Interviewer: The site on this target, a LuxR family transcriptional regulator from Rhodospirillales, mixes small hydrophobic side chains with arginines and a few acids. How does a nanobody cover a surface that is both greasy and charged?

The target sequence is MHQNAAVAASPSGPVAPPPPPRLTPRERQCLSLLGQGLLNKAIAHELGIARVTVDVHIASARRRLGARTREQALVKALRLDLIEVP

The starting nanobody is DVQLVESGGGLVNPGGSLRLSCAASGRSFSTSIMGWFRQAPGKEREFVVAIDPSGNTADAVSLEGRFTISRDNAKNTVYLQINSLRPEDTAVYYCASLVPVDPDDPDGDDYEEYWGQGTLVTVSS

A model of the two together, with the target as the first chain:
Amino acid sequence: MHQNAAVAASPSGPVAPPPPPRLTPRERQCLSLLGQGLLNKAIAHELGIARVTVDVHIASARRRLGARTREQALVKALRLDLIEVP
Amino acid sequence: DVQLVESGGGLVNPGGSLRLSCAASGRSFSTSIMGWFRQAPGKEREFVVAIDPSGNTADAVSLEGRFTISRDNAKNTVYLQINSLRPEDTAVYYCASLVPVDPDDPDGDDYEEYWGQGTLVTVSS
Repeated sequence: MHQNAAVAASPSGPVAPPPPPRLTPRERQCLSLLGQGLLNKAIAHELGIARVTVDVHIASARRRLGARTREQALVKALRLDLIEVP
Repeated sequence: DVQLVESGGGLVNPGGSLRLSCAASGRSFSTSIMGWFRQAPGKEREFVVAIDPSGNTADAVSLEGRFTISRDNAKNTVYLQINSLRPEDTAVYYCASLVPVDPDDPDGDDYEEYWGQGTLVTVSS
């Protein structure tokens, strides 16, 4: 019984807190490579996909994690054990 | 600063086609990456297709080329053409805009992100 659910979800204007974030496999791959120091162009080359695809996956990961920056997304993903950086 | 309004969703028969539109407000449209995501009931949001300012596109491989994105910079609008619709395409489709923090930095990876409220596409089974 170690759910981290918000107990005080209010019926007022603020929305209920979202469930814990989950990242897609591609989002995790992009963040892991970001953690290895690769810029988006290099991540794209490593994964064999278009640069624009990397851009949108990192953006989607940032939204899921509530991160202000791509670096904050990386830190949050690591702290939550969502990714590993070899 | 940027608002995205999707339209064009609705009920369609299998094998049909549908064109979604996403109207963007703001001055940064021509330098923005635009994309479409979707979320089916009970599933996580997934990437569908995106287009960069130069017109380069990419789509999710699992969608077998049935989804085509285009942009009209004069109208600040991006389109999603969906062909050969299947029941598993039933989802809420979201438009996204990645606005470069510094549009004069071609190597920059920093974006401000904007998301629409979505438009529902239902494919009858």

Designer: Every structure and outcome here is a computed prediction, untested by experiment. Numbering is sequential along each chain. Initially, binder Ile33, Phe37, Phe47 and Leu98 cover a target helix around Val52 and Val56, while the CDR3 loop reaches target Arg51, Arg62 and Arg70. Each round modifies the best design so far, the parent sequence.

Interviewer: What comes of Asn56→Asp/Asp109→Ile in the binder?

Designer: It is predicted to weaken binding. CDR3's Asp109 forms salt bridges with target Arg51 and Arg70 and hydrogen-bonds to the Asn40 backbone, whereas nonpolar isoleucine only grazes Arg70. In CDR2, Asp56 merely brushes target Val52. The lost polar contacts are the likelier cause.

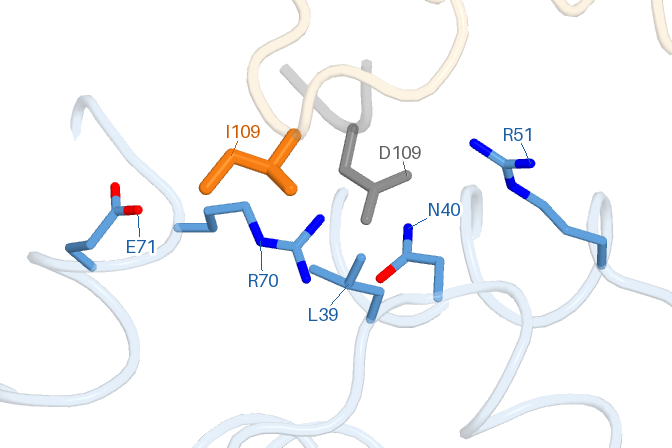
Asp109→Ile, with the old side chain gray, the new one orange, and target residues including Asn40, Arg51 and Arg70 blue. Throughout, dashed lines are the polar contacts of just the one model drawn; the discussion ignores those that don't recur across predictions.

Interviewer: And Leu98→Val, in CDR3?

Designer: The calculation strongly disfavors it. Leucine rests against target Asp55, Val56 and Ala59, and with valine no reliable placement emerges. The shorter, beta-branched side chain may fail to reach the helix.

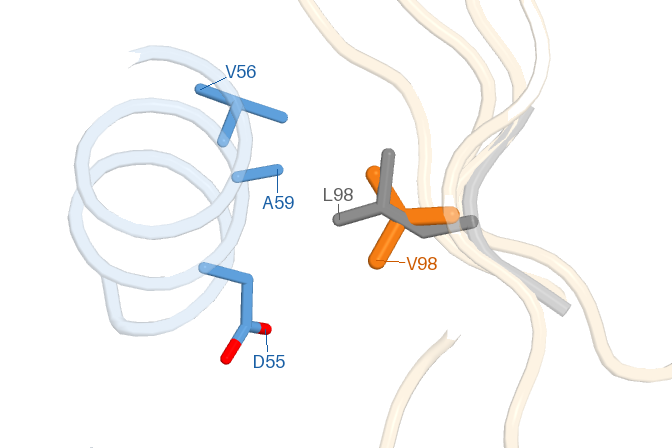
Leu98→Val overlaid on the parent's pose, beside target Asp55, Val56 and Ala59.

Interviewer: What about Asp52→Ile/Asp107→Asn/Asp109→Phe?

Designer: Predicted binding is much weaker. In the parent sequence, binder Asp52 meets target Val52, Asp107 skims target Lys41, and Asp109 holds its salt bridges. The variant cannot be confidently docked. Removing these acids near a basic surface is plausibly costly, but their effects are inseparable.

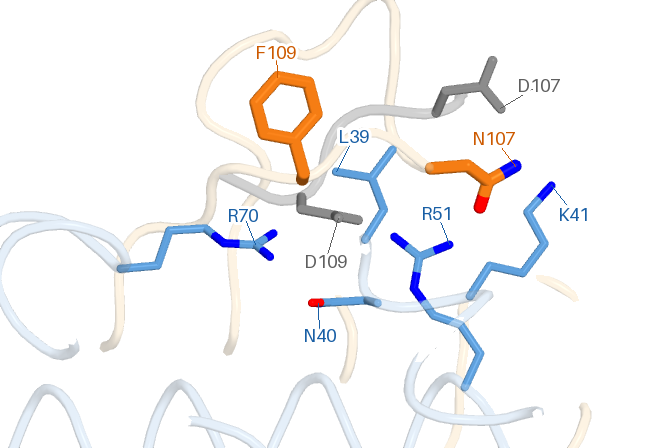
Asp109→Phe and Asp107→Asn overlaid on the parent's pose, near target Lys41, Arg51 and Arg70.

Interviewer: How does Ile51→Leu/Leu98→Phe/Gly108→Tyr fare?

Designer: It is disfavored by the calculation. Beforehand, binder Ile51 grazes target Val52, and the Gly108 backbone hydrogen-bonds to target Arg51. Afterward, the binding geometry is uncertain. Phenylalanine may be too bulky for Leu98's place on the helix, though this round does not isolate it.

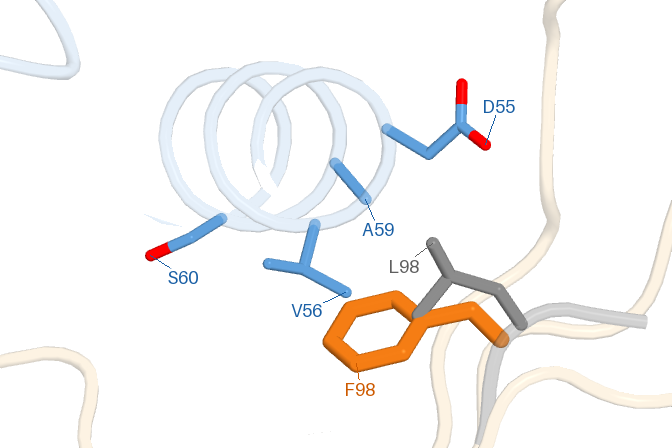
Leu98→Phe beside target Asp55, Val56, Ala59 and Ser60.

Interviewer: And Asn56→Ser/Ala58→Thr, both in CDR2?

Designer: Binding is predicted to weaken. Binder position 56 makes no lasting contact either way. Threonine lies against target Val52 and Thr53, which alanine only brushes, and hydrogen-bonds to Thr53. These gains do not explain the result.

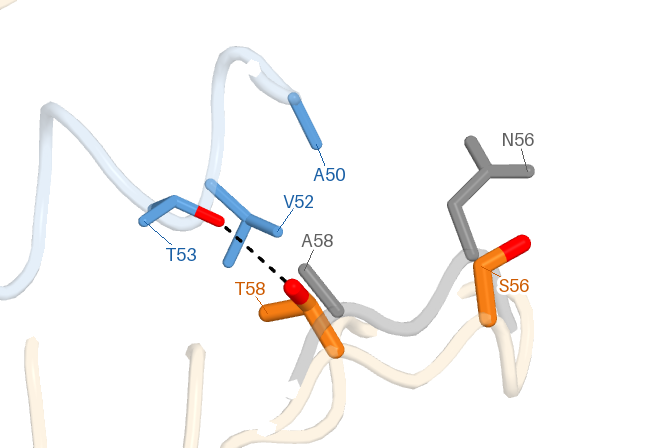
Ala58→Thr and Asn56→Ser with target Ala50, Val52 and Thr53.

Interviewer: What does Asp110→Glu/Tyr111→Ile do in CDR3?

Designer: It is predicted to weaken binding greatly. Asp110 sits near the like-charged target Glu71, while Tyr111 leans on target Asp55 and bonds through its backbone to Arg62. The variant has no dependable pose. A longer acid could worsen the repulsion, and isoleucine may replace a flat ring poorly.

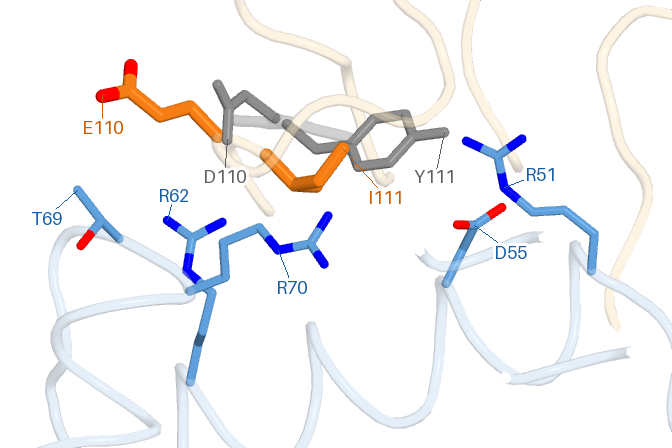
Tyr111→Ile and Asp110→Glu overlaid on the parent's pose, near target Asp55, Arg62 and Arg70.

Interviewer: And Asp109→Gln/Glu112→Asp/Glu113→Leu?

Designer: The calculation favors it, and it becomes the parent sequence. Gln109 gives up the salt bridges but fits against target Leu39, Asn40 and Arg70, hydrogen-bonding with the latter two. Being neutral, it also avoids repelling target Asp55.

Binder position 112, previously unengaged, takes over Glu113's salt bridge to target Arg62, and binder Asp110 joins it. Leu113 lies along target Ala59, Ser60 and Arg63, its backbone bonding to Arg63. Charged and nonpolar groups seem better distributed, although no single substitution can take the credit.

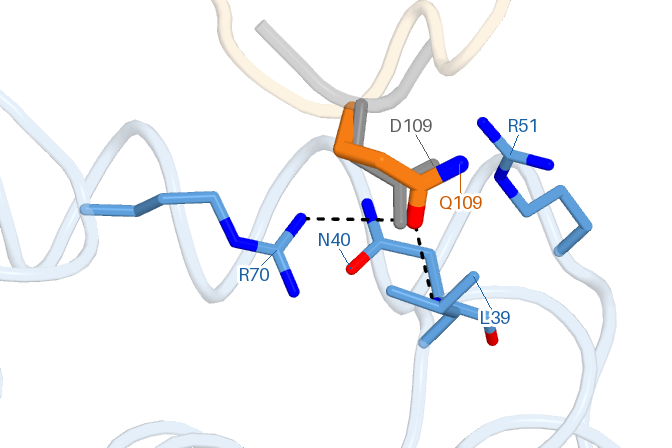
Asp109→Gln among target Leu39, Asn40, Arg51 and Arg70.

Interviewer: What about Thr31→Asn, in CDR1?

Designer: Predicted binding is essentially unchanged, so the parent sequence stays. Neither side chain steadily touches the target, which probably explains the indifference.

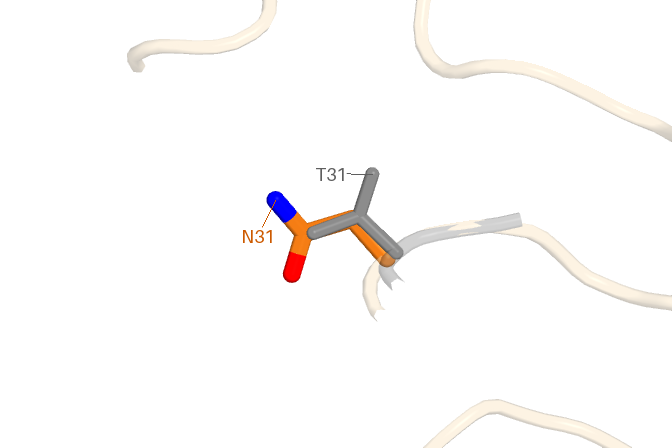
Thr31→Asn, with no target residue near enough to draw.

Interviewer: How about Ala58→Pro/Asp110→Phe?

Designer: That pair is heavily disfavored by the calculation. Pro58 settles against target Ala50 and Val52. Phe110 still touches target Arg70, but loses the hydrogen bond to its backbone and the salt bridge to Arg62. Neighboring CDR3 contacts also disappear, suggesting that the aspartate helps position the loop.

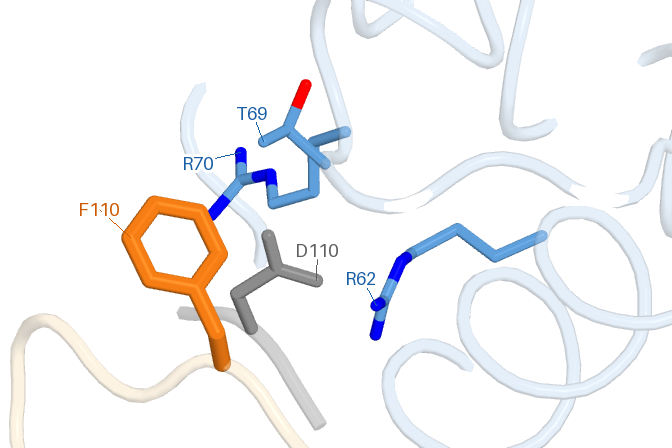
Asp110→Phe beside target Arg62, Thr69 and Arg70.

Interviewer: And Gln109→Asp/Asp110→Asn/Tyr111→Leu?

Designer: Much weaker binding is predicted. The nanobody shifts, and these positions leave their partners around target Asn40, Asp55, Arg62 and Arg70. Asn110 now hydrogen-bonds to target Arg26, Asp109 skims that arginine, and Leu111 just reaches target His57. Together, the original side chains appear to keep CDR3 in place.

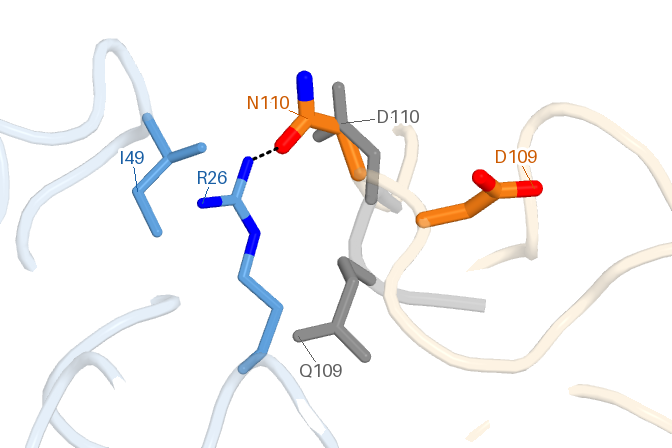
Gln109→Asp and Asp110→Asn near target Arg26 and Ile49, with the old binder overlaid on the new pose.

Interviewer: What happens with Tyr111→Leu/Leu113→Ile?

Designer: The calculation disfavors it sharply, leaving no trustworthy pose. The substitutions remove the ring lying on target Asp55 and move the branch point of the side chain along target Ala59 and Ser60. Shape may matter here beyond hydrophobicity.

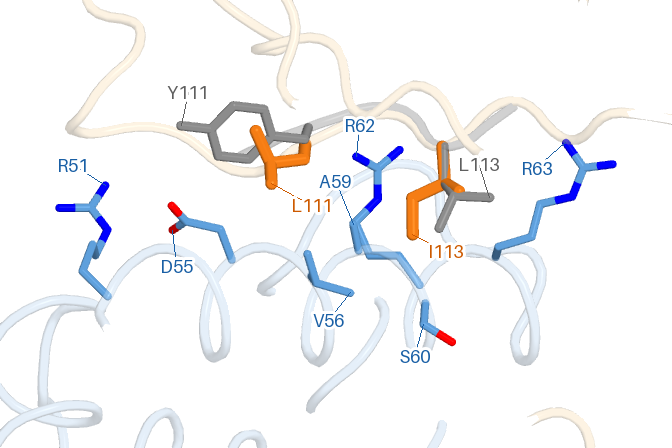
Leu113→Ile and Tyr111→Leu overlaid on the parent's pose, near target Asp55, Ala59, Ser60 and Arg63.

Interviewer: And Ile33→Ala/Asp110→Ile?

Designer: Binding is predicted to weaken severely, and the docking is unresolved. Alanine shortens the CDR1 side chain covering target Val52 and Asp55, while Ile110 has no charge to pair with target Arg62. Either loss could be responsible.

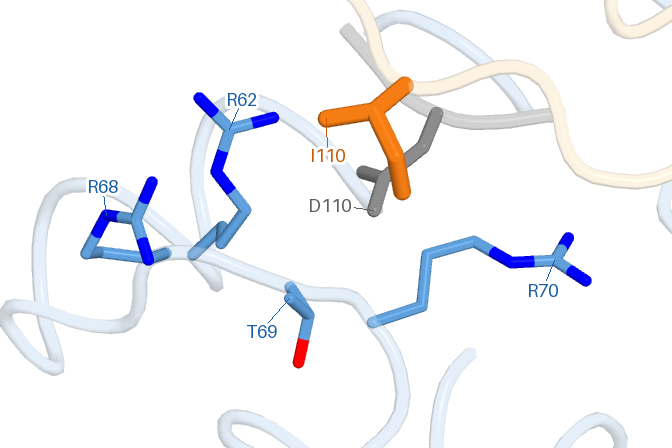
Asp110→Ile with target Arg62, Arg68, Thr69 and Arg70.

Interviewer: What about Pro106→Ser/Gly108→Tyr, in CDR3?

Designer: This is predicted to strengthen binding, and both substitutions carry forward. Position 106 has no steady contact before or after, and Tyr108 keeps glycine's backbone bond to target Arg51. The gain is a salt bridge from binder Asp107 to that arginine, perhaps because replacing proline and glycine changes the loop's preferred shape. Tyr108 also appears in an earlier disfavored combination, so context evidently matters.

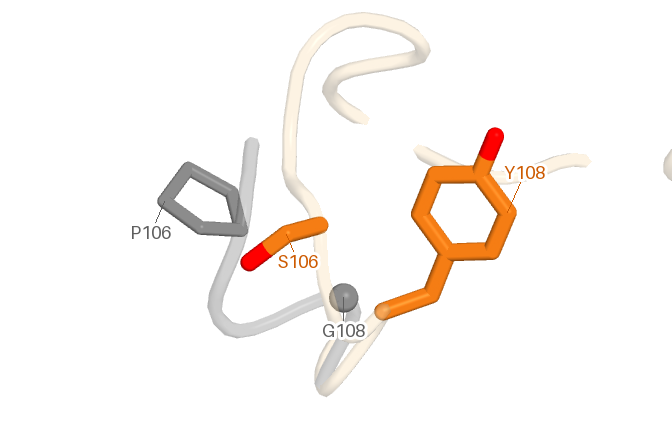
Gly108→Tyr and Pro106→Ser, with no target residue within drawing range.

Interviewer: How does Asp107→Ala/Gln109→Glu fare?

Designer: The calculation disfavors it. Ala107 loses the salt bridge to target Arg51. Glu109 picks it up, but no longer nestles against target Leu39 and Arg70, and binder Tyr108 trades its Arg51 bond for contact with target Glu71. Moving the charge apparently fails to preserve the fit.

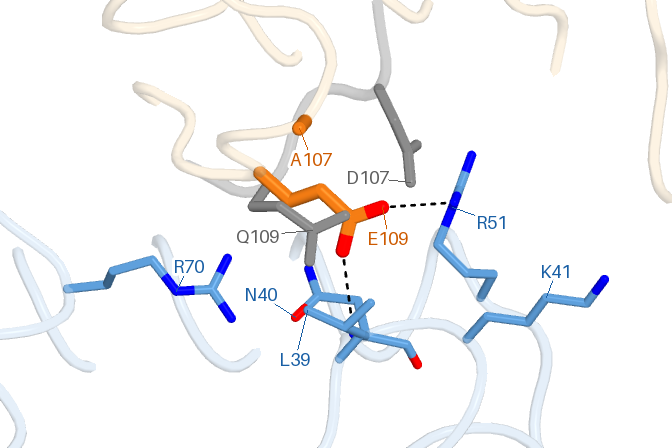
Gln109→Glu and Asp107→Ala near target Leu39, Asn40, Arg51 and Arg70.

Interviewer: And Tyr111→Glu/Leu113→Phe/Tyr114→Phe?

Designer: Predicted binding weakens markedly, with no convincing placement. Glu111 would put an acid beside target Asp55, and Phe113 might crowd target Ala59 and Ser60. Tyr114 only skims target Arg63, making its replacement a less likely cause.

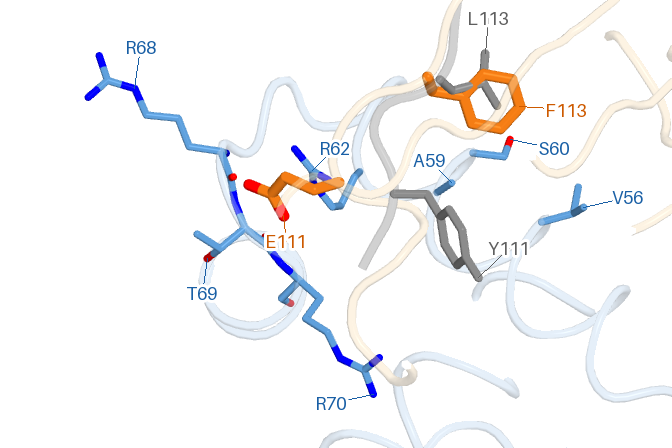
Leu113→Phe and Tyr111→Glu overlaid on the parent's pose, near target Ala59, Ser60 and Arg62.

Interviewer: What comes of Val101→Leu/Gln109→Asp?

Designer: It is strongly disfavored by the calculation. CDR3 position 101 stays marginal, near target Arg62. Asp109 pairs with target Arg51, but binder Asp107 loses that bridge, and negative charge returns beside target Asp55. Competition and repulsion could both contribute.

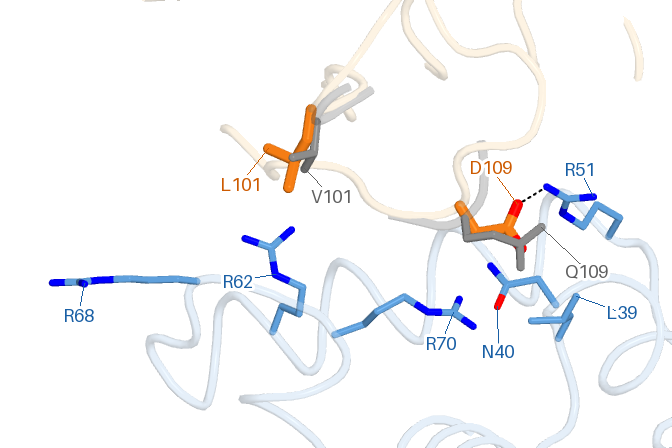
Gln109→Asp and Val101→Leu with target Asn40, Arg51, Arg62 and Arg70.

Interviewer: And Ala58→Gly?

Designer: The calculation favors it, and it is kept. Like alanine, glycine only brushes target Ala50, Val52 and Thr53, so the contacts offer no explanation. Less bulk or more backbone freedom may help, consistent with the disfavored variants containing threonine or proline here.

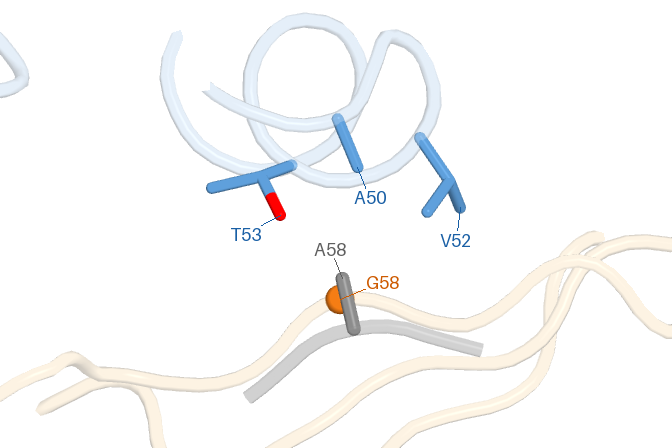
Ala58→Gly beside target Ala50, Val52 and Thr53.

Interviewer: Which design is best overall?

Designer: The one carrying Ala58→Gly/Pro106→Ser/Gly108→Tyr/Asp109→Gln/Glu112→Asp/Glu113→Leu. It is predicted to bind far more strongly than the starting nanobody, with a confidently modelled interface.

Its sequence is DVQLVESGGGLVNPGGSLRLSCAASGRSFSTSIMGWFRQAPGKEREFVVAIDPSGNTGDAVSLEGRFTISRDNAKNTVYLQINSLRPEDTAVYYCASLVPVDPDDSDYQDYDLYWGQGTLVTVSS

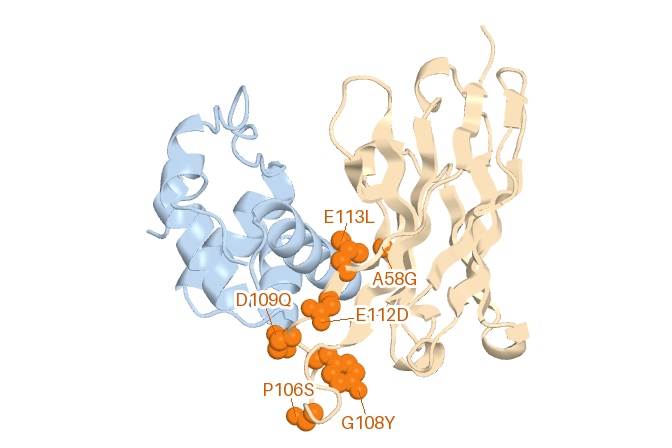
The whole final complex, with the target pale blue, the binder pale orange and side chains differing from the start as orange spheres.

Interviewer: So what does this target want from a binder?

Designer: The predictions favor hydrophobic cover for the helix around target Val52, Val56 and Ala59, supplied by binder Ile33, Phe37, Phe47, Leu98 and Leu113. Beside it, they favor aspartates at binder 107, facing target Arg51, and at 110 and 112, facing target Arg62. Near target Asp55 they prefer neutral residues, namely the binder's Gln109 amide and Tyr111 ring. Binder Gly58 and the Ser106/Tyr108 pair are also favored, possibly for loop shape.

They disfavor shortening Leu98, and combinations that replace Tyr111, remove the charge from Asp110 or return an acid to 109. Most of these preferences rest on grouped substitutions, but they suggest that even on an arginine-rich surface, each acid needs a suitable position.